Tuning a minibinder against a JAB domain-containing protein

The starting design is a 68-residue minibinder that sits on a JAB domain-containing protein in two ways. Its third strand pairs with a target strand through backbone hydrogen bonds, while its first helix rests against a target helix.

Target sequence: MKLIDTPIKLNFLKLITRLSLLNNCEICGLGVKNSLFFLKNIAPDKKTGFLVDPIDYFGIFNKSKIDFCFHSHPEGSCNPSSMDIEMSQNALIDFLIFSVRDKKFSLYNPVREETIYFSI

Starting binder: MTVPEYLKEYIRKNGLSHKFEPTYKEDGTANVDLRIWDKDGEQILFFQFAFKNREEAEEFIEYIESEN

Predicted starting complex, target first:
Amino acid sequence: MKLIDTPIKLNFLKLITRLSLLNNCEICGLGVKNSLFFLKNIAPDKKTGFLVDPIDYFGIFNKSKIDFCFHSHPEGSCNPSSMDIEMSQNALIDFLIFSVRDKKFSLYNPVREETIYFSI
Amino acid sequence: MTVPEYLKEYIRKNGLSHKFEPTYKEDGTANVDLRIWDKDGEQILFFQFAFKNREEAEEFIEYIESEN
């Protein structure tokens, strides 16, 4: 079975997978065209949440169209939380979520309000 | 394997150019930005790292830039 049925490049998914598996905390970042930005997670509890510094986010947003936001869940499923959905809808940016526990991705699309699930 | 070990090998195996840009703050903490470009000169990766002090940031940079 396969396979990815997503517009996100396979090598980005592989990097996110590998770096998520090597970390103890949620990693997060942004995908912009041909580039992947791994950004500081400034959340108070990095095991259960993520927060990107607004200065870093707006520095990228003002210069480039952001294709997706990503983060990992070290201990939970890849289901988007209510906060993930709210943030995605407010920004109109797809959210890519990786579960370290399950080695699975989800991709939430805020326009269609739909989530797809896949593995690589 | 650790994140620094993985990144060092990734850069080396793929022949990528890179640049570190550290920032040493007055509170004693340090940030290190790492940019990586492909062979055509296009930036493909950007990483922000945070360290609790300058020594740890310098050790991280020195490790990845070492020739081992």

Binder residues Ile44 through Gln48 run alongside target Leu36 through Lys40. On the binder's helix, Val3, Tyr6 and Tyr10 cover a patch formed by target Leu15, Arg18, Leu19 and Leu22. All structures and binding outcomes here are computer predictions, not measurements. Each variant makes substitutions in the best binder so far, the incumbent, and is compared with it.

Q: Binder Tyr6 lies against target Arg18, Leu19 and Leu22. What does removing its hydroxyl with Y6F do?

A: Computed binding goes up, and the variant becomes the incumbent. Phe6 keeps those neighbors and adds target Leu15. A fully nonpolar ring probably suits this leucine-rich surface better.

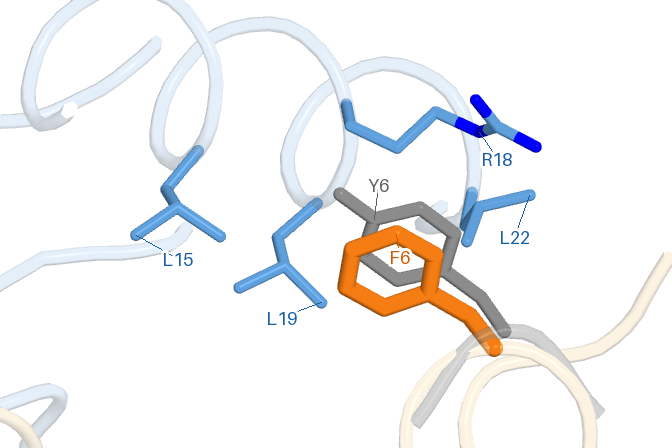
Y6F beside target Leu15, Arg18, Leu19 and Leu22, with the old side chain gray, the new one orange and target residues blue. The close-ups each come from a single predicted structure, whose polar contacts are dashed; some don't hold up in repeat predictions, and the text doesn't count them.

Q: Binder Phe46 pairs its backbone with target Leu36 and Phe38 and rests its ring on Phe37 and Leu39. How does F46L fare?

A: It is predicted to be neutral, so the incumbent stays. Leu46 keeps the pairing and target Phe37 but misses Leu39. Elsewhere, hydrogen bonds to target Asn34 and Asp56 disappear, perhaps offset by new contacts with Ser35 and Lys40.

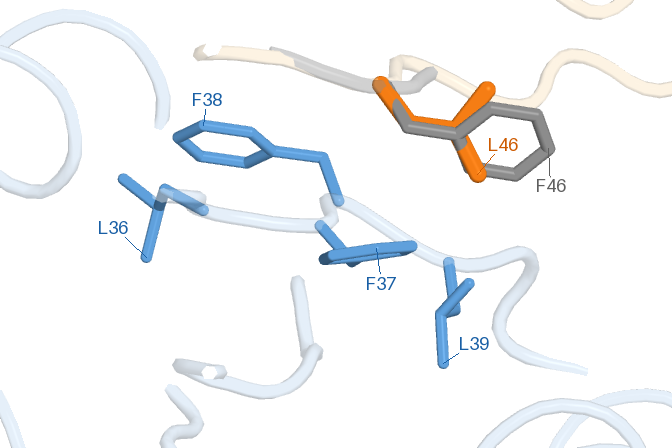
F46L with target Leu36, Phe37, Phe38 and Leu39.

Q: Binder Phe6 covers the target's helical patch, and Phe46 lies on its strand. What happens with F6W+F46I?

A: The variant ranks far lower, and no reliable bound arrangement emerges. Tryptophan may be too bulky, or isoleucine may fit the strand surface poorly; their effects cannot be separated.

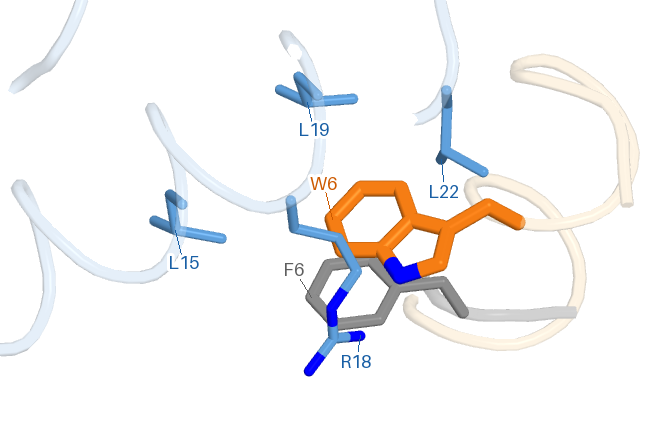
F6W with target Leu15, Arg18, Leu19 and Leu22.

Q: Binder Phe47 nestles against target Leu19 and Phe38. What is the effect of F47E?

A: It is predicted to destabilize the complex severely, leaving the binder's placement uncertain. The likely cause is the cost of burying a negative charge among nonpolar side chains, along with the lost ring.

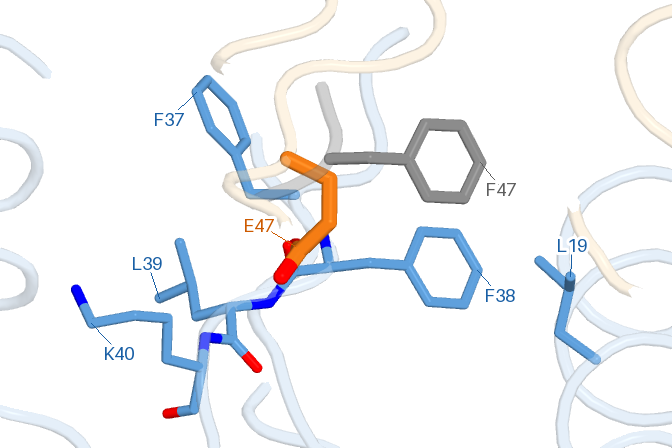
F47E, laid onto the earlier design's pose, near target Leu19 and Phe38.

Q: Binder Gln48 touches target Leu39 and Lys40 and hydrogen-bonds to Asp56 and the Lys40 backbone. What about F6Y+Q48E, which also returns tyrosine to the helical patch?

A: Computed binding goes down sharply. Tyr6 keeps the helix contacts, but Glu48 loses the bond to target Asp56. Repulsion between the acids plausibly adds to the cost of undoing Y6F.

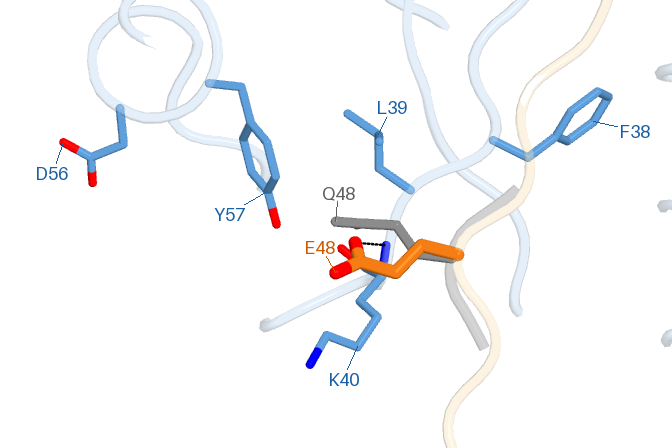
Q48E with target Leu39, Lys40 and Asp56.

Q: Binder Glu42 hydrogen-bonds to target Asn34 from a loop, while Phe6 sits among the target's leucines. Where does F6M+E42Q land?

A: It is expected to be a much weaker binder. Met6 reaches the same residues, but Gln42 has no lasting contact and the binder shifts. Binder Glu9 gains a salt bridge with target Arg18, while binder Tyr10 leaves target Leu15 and binder Gln48 loses its side-chain hydrogen bonds. Flexible methionine may position the helix less well than a ring, though it is not tested alone.

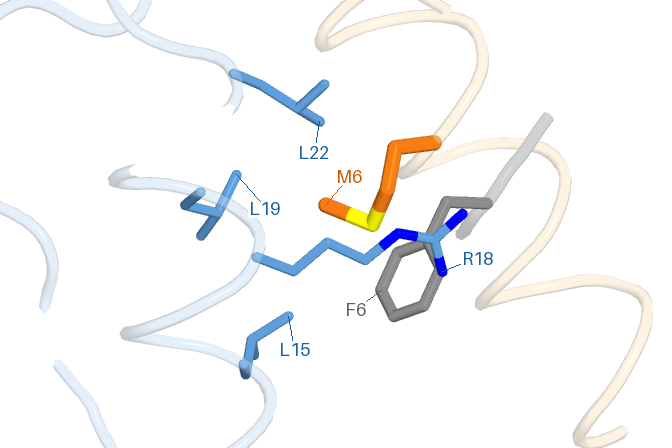
F6M among target Leu15, Arg18, Leu19 and Leu22.

Q: Binder Val3 touches target Leu19 and Leu22, and binder Glu42 meets target Asn34. What does V3Y+E42G bring?

A: The pair is predicted to be strongly deleterious. Tyr3 touches the same leucines, and Gly42 lets go of the target. The contacts explain little, since the Asn34 interaction also vanishes with the neutral F46L. Crowding by tyrosine or a floppier loop could contribute.

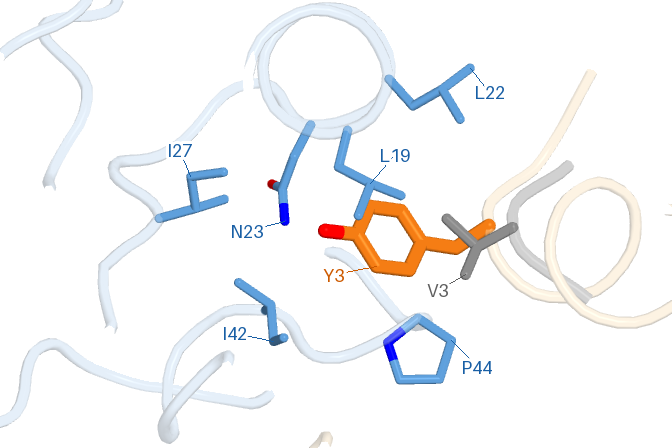
V3Y near target Leu19, Leu22 and Asn23.

Q: Binder Gln43 only grazes target Asn34, Ser35 and Phe37, whereas binder Phe47 presses on target Leu19 and Phe38. How does Q43K+F47M compare?

A: It ranks far lower, with no trustworthy structure of the complex. Lysine might be unwelcome near target Lys9, or methionine might fill the ring's space poorly. This variant cannot tell those apart.

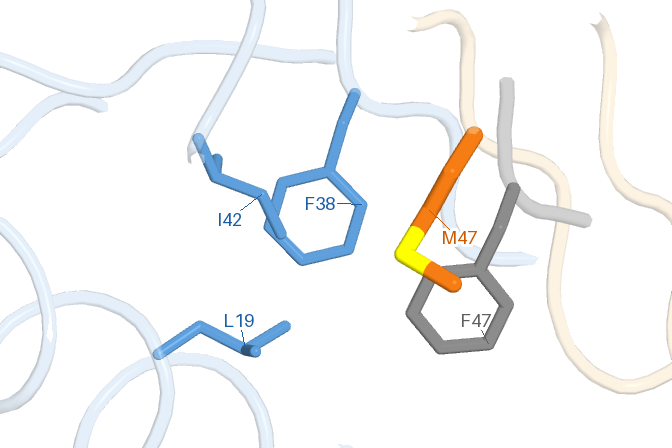
F47M with target Leu19, Phe38 and Ile42.

Q: Binder Asn31, on the second strand, just brushes target Lys40, and binder Ile44 pairs with the backbone of target Leu36. What follows from N31Q+I44L?

A: The variant is expected to be a stronger binder and takes over as incumbent. Gln31 hydrogen-bonds to target Lys40 and Leu44 preserves the pairing, although binder Glu42 leaves target Asn34. Glutamine's longer reach may help, but the credit belongs to the pair.

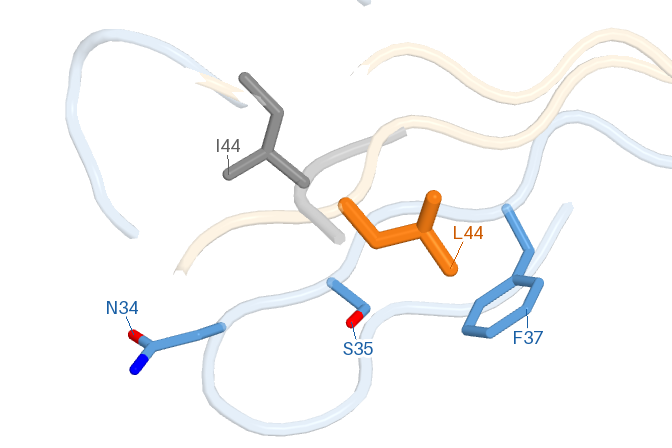
I44L beside target Asn34, Ser35 and Phe37.

Q: Binder Trp37 has no persistent target partner, Gln43 skims target Asn34, and binder Gln48 bonds to target Lys40 and Asp56. What does W37E+Q43S+Q48I do?

A: Computed binding drops steeply. The binder shifts, with Ser43 engaging target Lys9, Phe12 and Asn34. Ile48 touches target Leu39 and Tyr57 but cannot form side-chain hydrogen bonds, and binder Val3 and Phe46 lose some packing. The missing polar contacts may matter, as may Trp37's role in the binder's own fold.

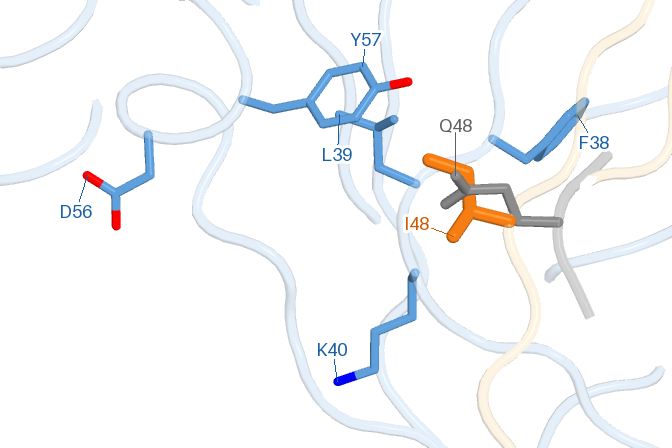
Q48I with target Leu39, Lys40, Asp56 and Tyr57.

Q: Binder Leu45 contacts target Leu15 and Leu36, near binder Phe47 on target Leu19 and Phe38. How about L45I+F47M?

A: It ranks about level, and the incumbent stands. Ile45 touches target Leu15 and Phe38, while Met47 keeps the ring's partners. Methionine is thus tolerated in this setting, which casts suspicion on the lysine in Q43K+F47M, although the backgrounds differ.

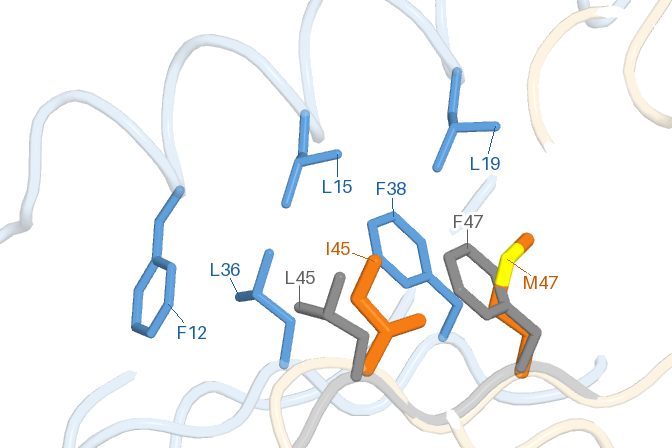
L45I+F47M with target Leu15, Leu19, Leu36 and Phe38.

Q: Binder Gln48 spans target Leu39, Lys40 and Asp56. What happens when Q48S shortens it?

A: The substitution is predicted to destabilize the complex. Ser48 keeps the backbone pairing and hydrogen-bonds to target Lys40, but loses the Asp56 bond and the packing against Leu39 and Lys40. Serine is probably too small to bridge the site.

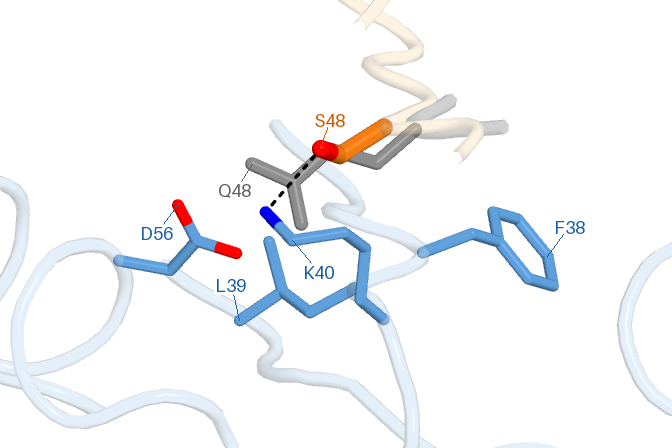
Q48S with target Phe38, Leu39, Lys40 and Asp56.

Q: Binder Phe6 contacts target Leu15, Arg18, Leu19 and Leu22. How does another nonpolar side chain, in F6L, perform?

A: Computed binding goes down a long way. Leu6 retains only target Arg18 and Leu22, and binder Tyr10 also slips off target Leu15. The patch seems to need the breadth of a ring as well as hydrophobicity.

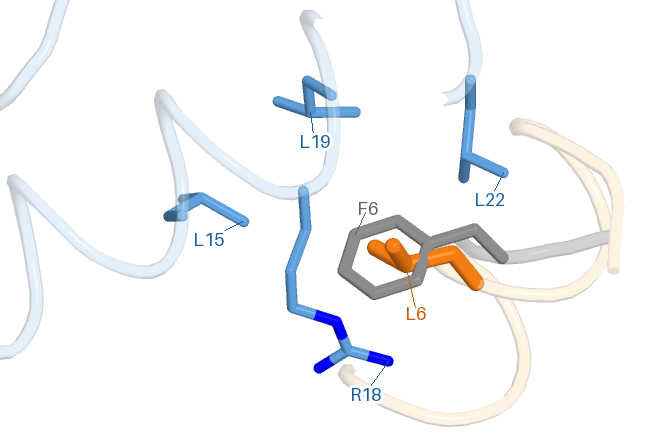
F6L beside target Leu15, Arg18, Leu19 and Leu22.

Q: Binder Gln31 bonds to target Lys40, binder Leu45 touches target Leu15 and Leu36, and binder Gln48 bridges target Lys40 and Asp56. What comes of Q31L+L45V+Q48N?

A: The combination is predicted to stabilize the complex and becomes the incumbent. Leu31 leans on target Lys40, and Val45 meets target Leu15 and Phe38. Asn48 preserves glutamine's hydrogen bonds. Binder Met1 and Gln43 also pick up target Leu22 and Lys9, respectively. Perhaps the shorter amide handles the polar contacts while leucine covers the lysine's hydrocarbon stem, but no substitution is isolated.

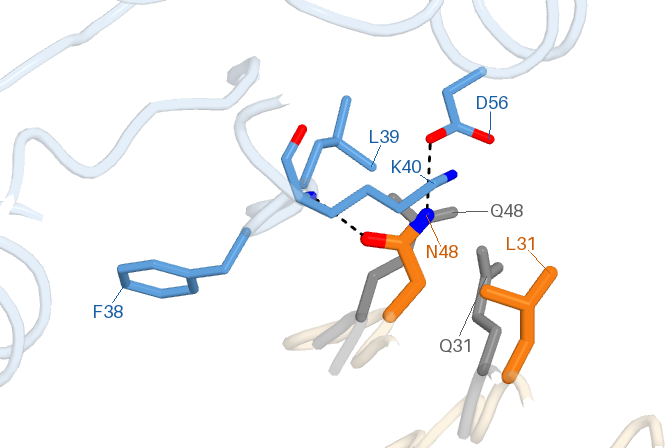
Q31L+Q48N with target Phe38, Leu39, Lys40 and Asp56.

Q: Binder Phe46 rests on target Phe37 and Leu39, and binder Asn48 bonds to target Lys40 and Asp56. What is the result of F46Y+N48Y?

A: The variant is expected to bind far more weakly. Tyr46 keeps its predecessor's contacts, but Tyr48 retains only backbone pairing. Binder Leu31 and Gln43 lose target Lys40 and Phe12, respectively, while contacts form with target Asn41 and Ile42. Losing the amide looks the likelier cause, though the hydroxyl at 46 is not cleared.

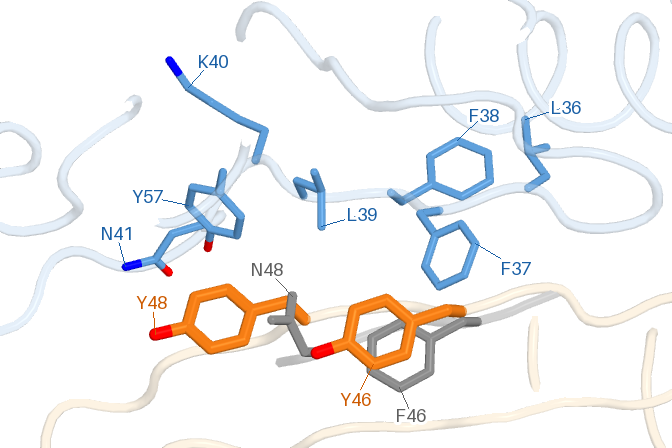
F46Y+N48Y near target Phe37, Phe38, Leu39 and Lys40.

Q: Binder Phe46 and Phe47 together cover target Leu19 and Phe37 through Leu39, while binder Ala50 scarcely reaches target Lys40. How does F46I+F47L+A50V turn out?

A: It is predicted to be highly deleterious. Ile46 loses target Leu39, and Leu47 loses target Leu19. Val50 engages target Asn41 and Phe50, but binder Asn48 gives up its side-chain hydrogen bonds and binder Leu31 leaves target Lys40. Gains at the strand's end apparently cannot repay these central losses.

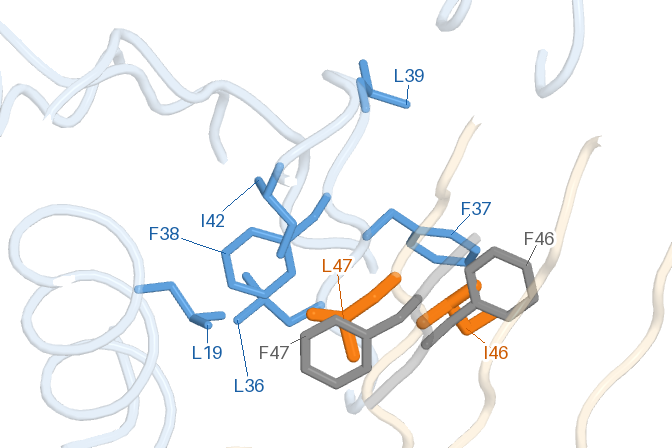
F46I+F47L with target Leu19, Phe37, Phe38 and Leu39.

The best design overall carries Y6F+N31L+I44L+L45V+Q48N relative to the start. It ranks far higher than the starting binder, and its interface is predicted with confidence.

Final binder: MTVPEFLKEYIRKNGLSHKFEPTYKEDGTALVDLRIWDKDGEQLVFFNFAFKNREEAEEFIEYIESEN

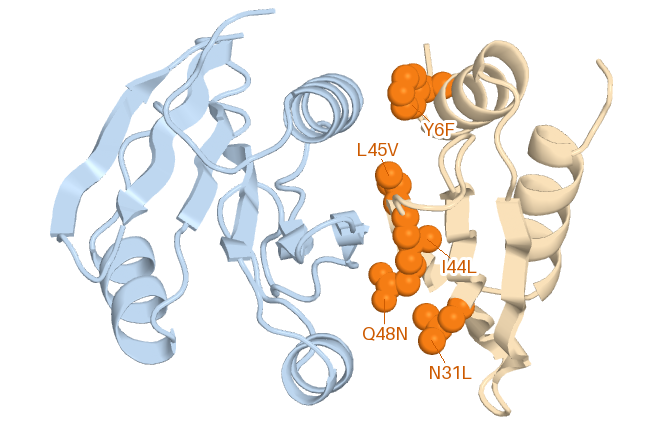
The final complex, with the target pale blue, the binder pale orange and side chains that differ from the start as orange spheres.

The predictions favor a binder that pairs positions 44, 46 and 48 with the target strand and covers the neighboring helix with nonpolar side chains. Binder position 6 does best with phenylalanine, flanked by Val3 and Tyr10. Positions 45 to 47 suit hydrophobic residues, with valine at 45 and phenylalanines at 46 and 47 in the best design; leucine at 46 is tolerated, as is methionine at 47 alongside Ile45. Position 48 favors a neutral amide that reaches target Asp56 and the Lys40 backbone, with binder position 31 also engaging that lysine.

The predictions disfavor leucine at binder position 6, an acid at 47 and serine at 48. With less certainty, because they come in combinations, they also argue against tryptophan or methionine at 6, lysine at 43, and glutamate, isoleucine or tyrosine at 48.